The surface covered by the starting minibinder lay on an NADPH-dependent F420 reductase from Micrococcales and combined a hydrophobic patch, formed mostly by helices, with a more polar stretch of loops. All structures and effects on binding described here were computed, and none was measured.

Target sequence: MKELPADLLYDKLVLDTSNYYPSRDGRIAELDSNAKTTSELVQDWLGEAHLVKALNNILARHIPLLARPTGAPDRSALPIASNGAQAKREASAMIDQLGFDTLDAGALGDSRRFESESAGYTRVYLADPSTPDDQVMTANPGPTSAHKINVALASGTRVTVAGRVF

Starting binder sequence: MIVKINVKRKDVKELKEEFMKILLYLIAYARYLMDEVPGITAEEAAKKVLELAEKLEKENASDEVDDSGMSIYFDLNKPGELLIVIDN

Co-folded model of the target and the binder:
Amino acid sequence: MKELPADLLYDKLVLDTSNYYPSRDGRIAELDSNAKTTSELVQDWLGEAHLVKALNNILARHIPLLARPTGAPDRSALPIASNGAQAKREASAMIDQLGFDTLDAGALGDSRRFESESAGYTRVYLADPSTPDDQVMTANPGPTSAHKINVALASGTRVTVAGRVF
Amino acid sequence: MIVKINVKRKDVKELKEEFMKILLYLIAYARYLMDEVPGITAEEAAKKVLELAEKLEKENASDEVDDSGMSIYFDLNKPGELLIVIDN
């Protein structure tokens, strides 16, 4: 249940790190029909917040393992998406301080490419991309450049939201 | 869930870097709780994130949290204040 007061978040930058898992969340018709991405729906609920989808597509355990100082040659990147250019610049600045480069992945509608079970989701950060599905949650990460992320997003298999098994 | 982390404006880079590292771990923990722990509520996840923040010995965490999921919120017009919104 998402009952954030829209007035509290008015004109604020909000990073949406959430993922839609039907087994946890139940089926949401608007998402299952592909009418909206998860972050487009969140944006509707939050009204005037400057929403940026970020930090959703990497395993929780890999976040601290891959963070590196600005300029490190093995620094990983995270895709971000928003309908506002200023919001993306601000999110990118914060994410840089957290230890990651960013890749501008477009509008909230374009974030489908790095939602759960997509090509831009967690597997892209694995040191061994052929890791069996049942071993992904314990697998080691490898440095993942913005270029590698961009290639994954461009190769995008379009797993239908209705077909997600989680 | 809204987790508010305040820091006094001291303009100390070493403190700021340590704060951002703590924030990174809190974000990762929140992501873990919401994505990988079956049946956890946003309220319970928020309490656990606050507990971790206090354990990391940074008196920056706020326990004013009542929402689900995780979203990162901050006000760029007030450097040194960071509001983490956790929403599912």

The binder made most of its contacts through its first helix. Its Met20, Leu23, Leu24 and Ile27 gathered around target Leu98, while Leu24 and Ala28 lay against target Ile63 and Pro64. Further along, binder Arg31 and Asp35 reached the loops. Each mutant was made from, and compared with, the best design so far, called the working design.

Mutation of binder aspartate 35 to leucine was predicted to destabilize the complex strongly. The aspartate had formed a salt bridge with target Arg24, hydrogen-bonded to Asn19 and rested against Tyr21. Leucine is similar in size but can make neither polar interaction, and the mutant could not be placed reliably on the target.

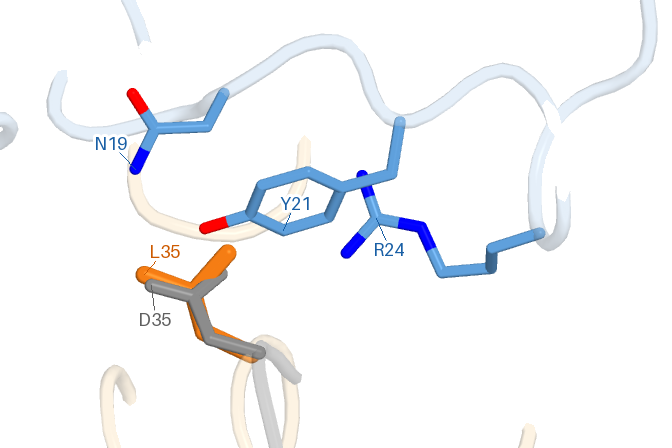
Aspartate 35 to leucine, overlaid on the earlier pose near target Asn19, Tyr21 and Arg24, with the old side chain in gray, the new one in orange and target residues in blue. Throughout, dashed lines are the polar contacts of just the one model drawn; the text goes by what most predictions agree on, which may be fewer bonds.

Changing aspartate 35 to valine also brought a large predicted destabilization and left the binding mode uncertain. A shorter hydrocarbon side chain presumably offered target Arg24 and Asn19 nothing more than leucine had.

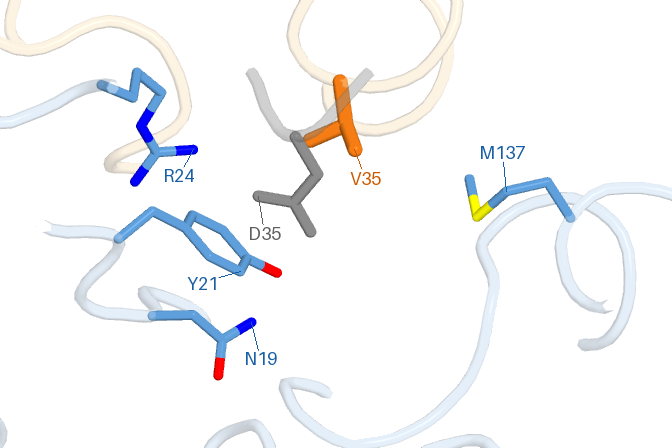
Aspartate 35 to valine, with target Asn19, Tyr21, Arg24 and Met137.

The mutation of binder leucine 24 to tyrosine was predicted to be severely destabilizing. Leucine had bridged target Ile63, Pro64 and Leu98, whereas no dependable arrangement emerged for the mutant. A rigid, hydroxyl-bearing ring probably fitted poorly among these nonpolar side chains.

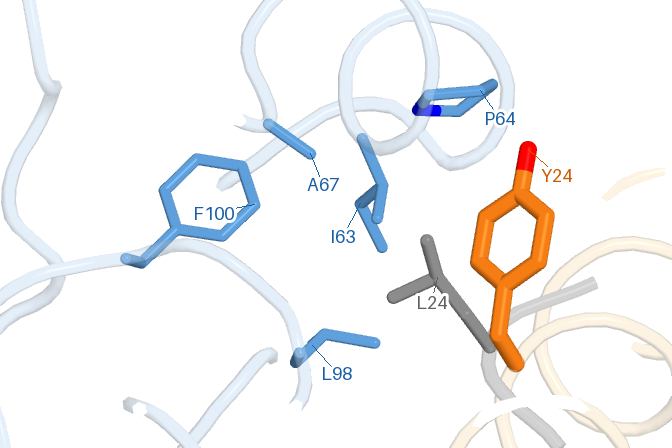
Leucine 24 to tyrosine, with target Ile63, Pro64, Ala67, Leu98 and Phe100.

When binder arginine 31 was changed to glutamine, the predicted stability of the complex fell sharply. Arginine had hydrogen-bonded to the backbone of target Leu55, Asn56 and Ile58 and touched Ala60. Glutamine, shorter and neutral, probably could not engage several backbone carbonyls at once, and the binder's position became ill-defined.

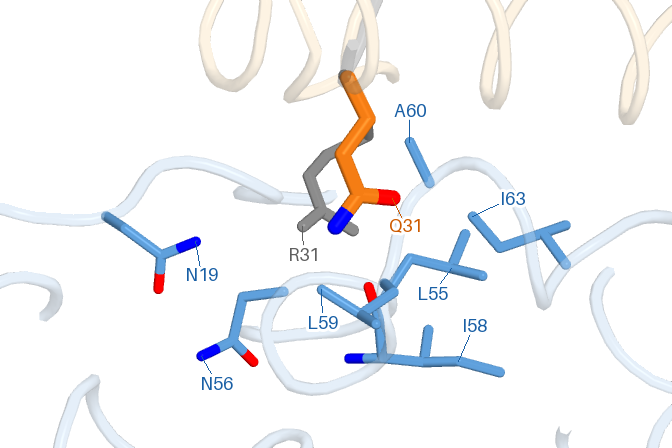
Arginine 31 to glutamine, overlaid on the earlier pose near target Leu55, Asn56, Ile58 and Ala60.

Replacing aspartate 35 with isoleucine was predicted to destabilize the complex greatly, again without a trustworthy binding mode. Nonpolar bulk beside target Tyr21 apparently could not substitute for the bonds to Arg24 and Asn19.

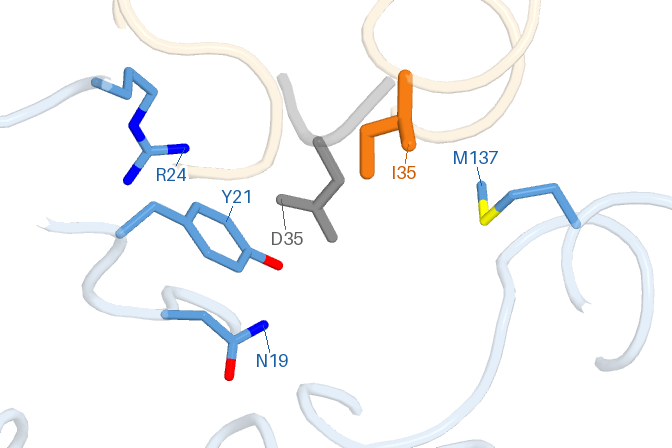
Aspartate 35 to isoleucine, with target Asn19, Tyr21, Arg24 and Met137.

Mutating leucine 82 to phenylalanine, in the binder's third strand, strongly destabilized the modelled complex and left its geometry unresolved. The leucine had made no persistent contact with the target, so the contacts did not explain this result.

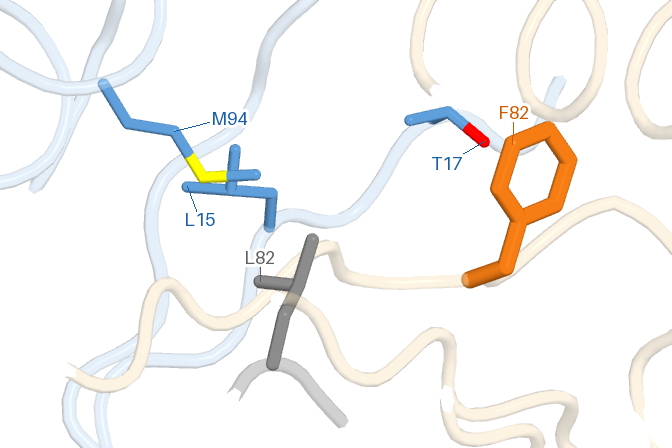
Leucine 82 to phenylalanine, overlaid on the earlier pose near target Leu15, Thr17 and Met94.

For aspartate 35 to glycine, the prediction was again a large destabilization, with no reliable placement. Glycine adds no bulk, although it can weaken a helix. The simplest explanation for all four substitutions was therefore loss of the carboxylate that engaged target Arg24 and Asn19.

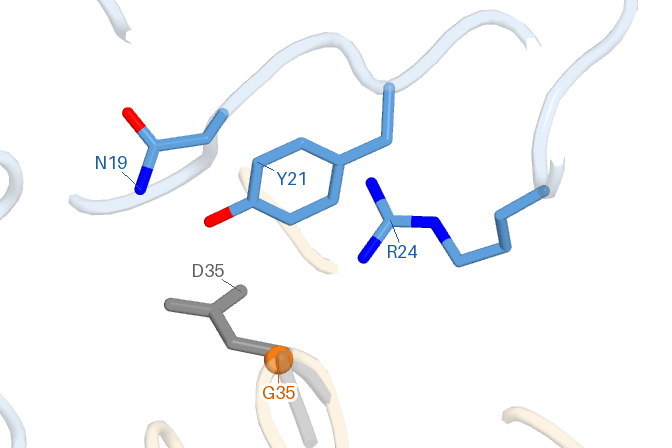
Aspartate 35 to glycine, overlaid on the earlier pose near target Asn19, Tyr21 and Arg24.

The change of binder isoleucine 27 to glutamate was predicted to destabilize the complex severely. Isoleucine had lain against target Leu98, where burying a charge would probably be costly, and the mutant found no convincing position. The starting sequence thus remained the working design.

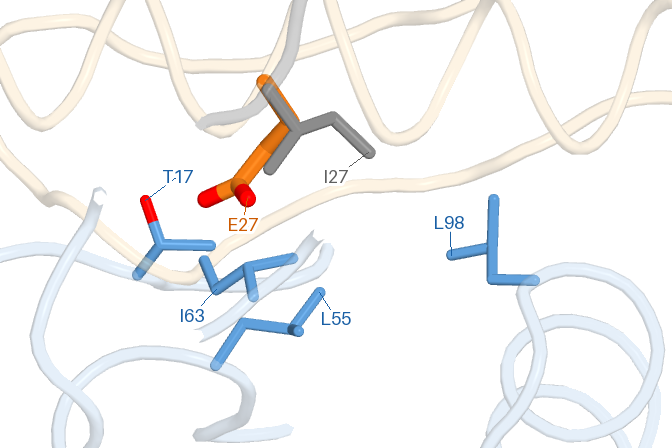
Isoleucine 27 to glutamate, with target Thr17, Leu55, Ile63 and Leu98.

Three binder mutations made together, aspartate 75 to isoleucine, proline 79 to phenylalanine and glutamate 81 to valine, were predicted to stabilize the complex. None of the original residues had held a lasting contact, but the binder now shifted and all three positions joined the interface. Ile75, in the second strand, met target Leu4. Phe79, in the following loop, lay against target Asp25, Ile28 and Trp45 and formed a backbone hydrogen bond with Asn19. Val81, in the third strand, bonded through its backbone to target Thr17.

Elsewhere, binder Lys78 gained a backbone hydrogen bond to target Arg24, Leu82 reached target Asp16 and Val42, and Ile2 left target Leu8. Unlike proline, phenylalanine has a backbone NH to donate, and valine favors strands, so both may have helped the chains pair. No single mutation could be credited, however, and all three entered the working design.

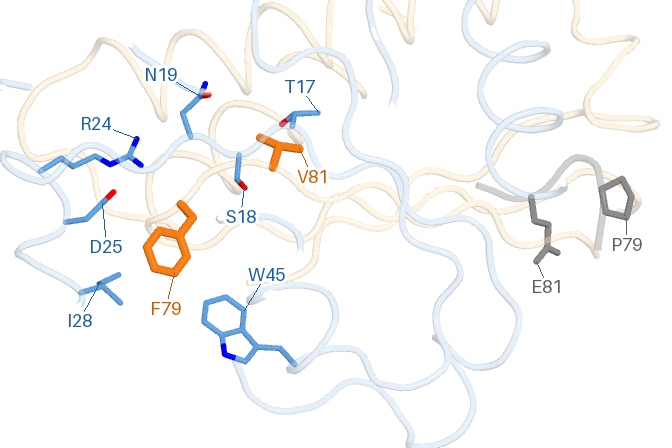
Proline 79 to phenylalanine and glutamate 81 to valine, with the old binder overlaid on the new pose near target Thr17, Asn19, Asp25, Ile28 and Trp45.

Shortening binder leucine 83 to valine was predicted to stabilize the complex further. This third-strand position kept its backbone hydrogen bond with target Leu15 but gave up its packing against that residue. Binder Phe79 gained target Tyr20 and Thr38, and Ile2 regained Leu8, although Arg31 lost its bond to the Asn56 backbone. The smaller, β-branched side chain may have let the strand settle more comfortably, and it was carried forward.

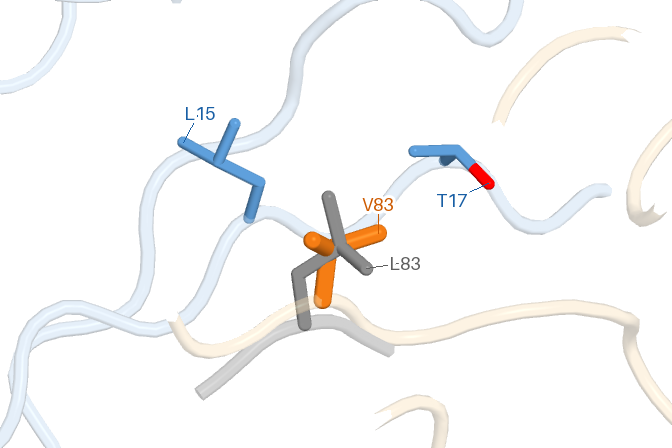
Leucine 83 to valine, with target Leu15 and Thr17.

Mutation of lysine 78 to proline, in the binder loop, left the predicted stability essentially unchanged. The hydrogen bond to target Arg24 survived, as was reasonable for a backbone interaction, while binder Ile75 lost contact with target Leu4. The working design kept its lysine.

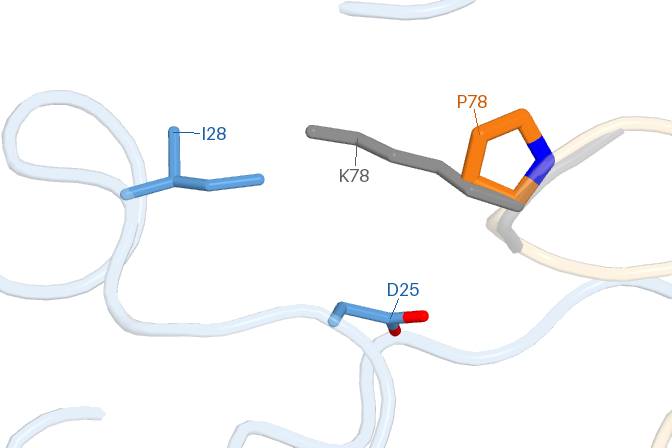
Lysine 78 to proline, with target Asp25 and Ile28.

Enlarging binder alanine 28 to leucine was predicted to destabilize the complex markedly. Leucine still touched target Ile63 and Pro64, but binder Leu23 lost target Leu98, Leu24 lost Ile63 and Ile2 lost Leu8. The added bulk probably levered the helix away from the hydrophobic patch, and a new hydrogen bond from binder Glu36 to the target Ala60 backbone did not compensate.

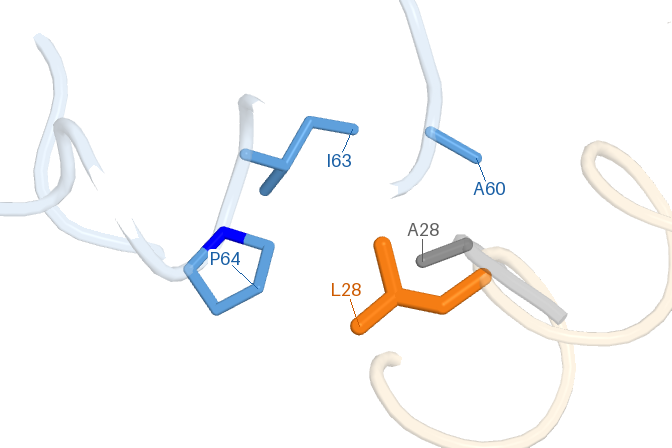
Alanine 28 to leucine, with target Ala60, Ile63 and Pro64.

A mutant combining binder leucine 23 to glutamine, tyrosine 32 to tryptophan and isoleucine 86 to glutamine was predicted to destabilize the complex and was set aside. Gln23 only grazed target Met94 and Leu98, and Gln86 only grazed Lys12, where the original residues had rested against Leu98 and Lys12, respectively. Trp32, like the tyrosine, scarcely reached target Ala60. Binder Val85 gained a backbone bond with target Leu13, but Ile27 lost Leu55, and Ile2 and Tyr73 also lost contacts. Reduced nonpolar packing was a plausible cause, though the three effects could not be separated.

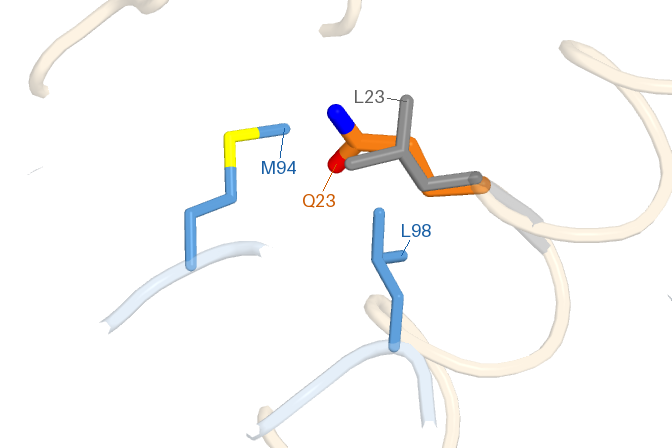
Leucine 23 to glutamine, with target Met94 and Leu98.

Changing glutamate 57 to leucine, in the binder's second helix, was predicted to stabilize the complex, and this mutant became the working design. Neither residue made lasting contact with the target, so the interface offered no explanation. An effect on the binder's own fold was possible.

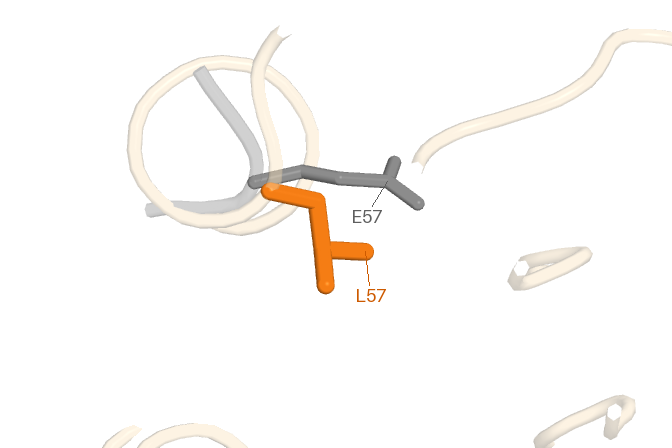
Glutamate 57 to leucine, with no target residue close enough to be drawn.

With binder asparagine 77 mutated to glycine, the complex was predicted to be about as stable as before. This loop position lost its contact with target Met1, while binder Lys78 gained a hydrogen bond to the target Asp25 backbone and Phe79 reached Leu31 and Val42. These changes may have balanced, and the mutation was not kept.

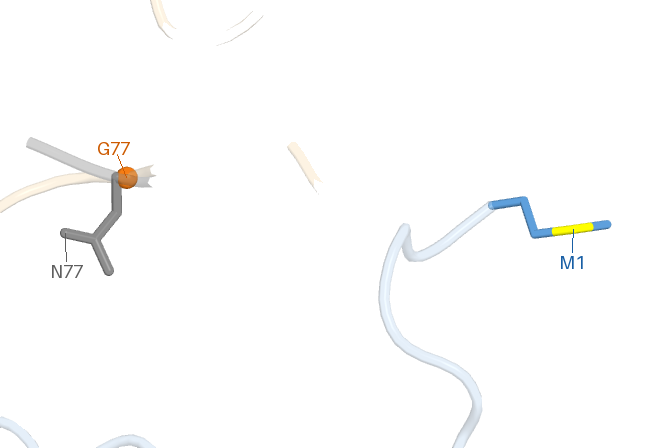
Asparagine 77 to glycine, with target Met1.

Alanine 28 to leucine, repeated in the updated working design, was once more predicted to be strongly destabilizing. Leucine touched target Ile63 but no longer Pro64. Binder Glu36 again bonded to the Ala60 backbone, while Met20 and Leu23 lost target Leu98 and Leu24 lost Ile63. The recurring losses supported the inference that this position had little room.

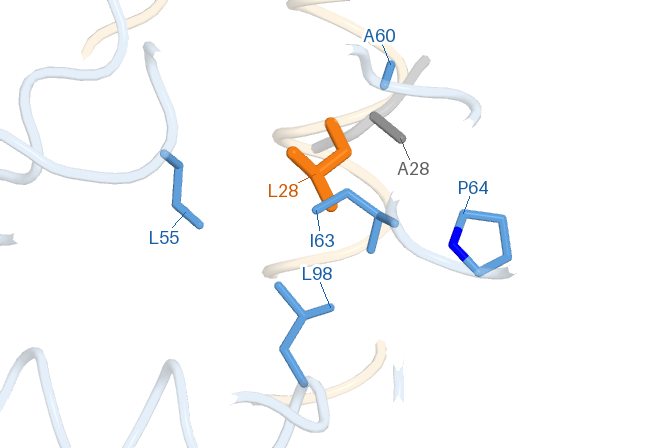
Alanine 28 to leucine, with target Leu55, Ala60, Ile63, Pro64 and Leu98.

Mutating binder asparagine 77 to tyrosine had no appreciable effect on predicted stability, and asparagine was retained. In place of target Met1, tyrosine contacted Leu4, Ser18 and Val42 and hydrogen-bonded to Ser18. Binder Ile75 and Lys78 also gained contacts, but Phe79 lost target Leu41 and Leu82 lost Val42. Since glycine had performed similarly, this side chain appeared to matter little.

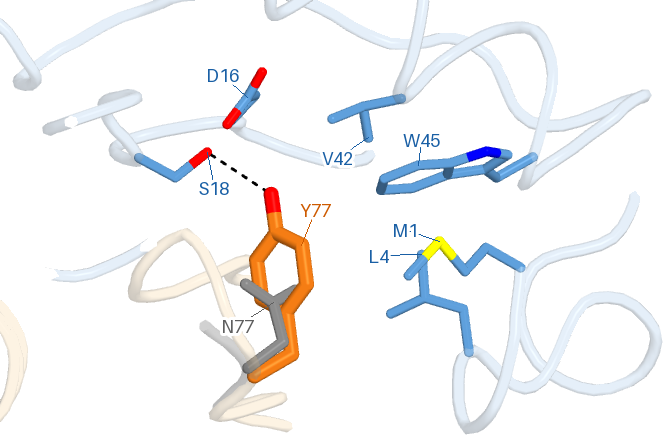
Asparagine 77 to tyrosine, with target Met1, Leu4, Ser18 and Val42.

The best design overall therefore carried Leu57, Ile75, Phe79, Val81 and Val83. It was predicted to form a far more stable complex than the starting binder, with a confidently modelled interface.

Final binder sequence: MIVKINVKRKDVKELKEEFMKILLYLIAYARYLMDEVPGITAEEAAKKVLELAEKLLKENASDEVDDSGMSIYFILNKFGVLVIVIDN

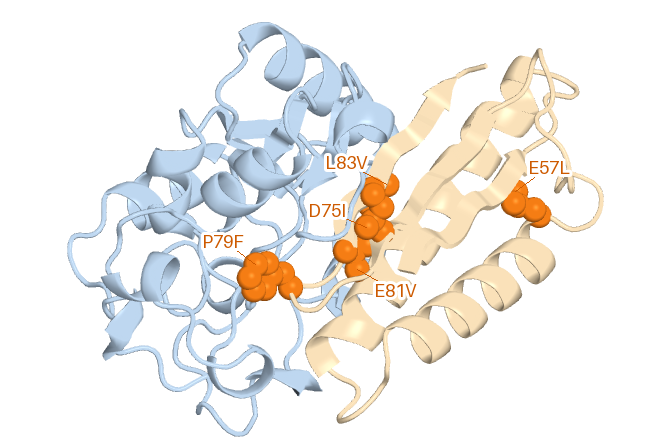
The final complex, with the target in pale blue, the binder in pale orange and the side chains that differ from the start as orange spheres.

Taken together, the predictions favored a binder that gripped this target with both a helix and a strand. On the helix, they favored aliphatic side chains at positions 23, 24 and 27 against target Leu55, Ile63 and Leu98, and a small alanine at 28 facing Ile63 and Pro64. Arginine at 31 suited the backbone of the target loop, and aspartate at 35 suited target Arg24. On the strand side, they favored valines at 81 and 83, paired through the backbone with target Thr17 and Leu15, with Leu82 between them. Phe79 against target Tyr20, Ile28, Thr38 and Leu41, and Ile75 against Leu4 and Leu9, extended the nonpolar contact, although their benefit was seen only together with Val81. Leucine was preferred at 57, away from the interface, while positions 77 and 78 tolerated the changes tried. The predictions argued against removing the charge at 31 or 35, introducing one at 27, or adding bulk at 24, 28 or, at least in the starting pose, 82.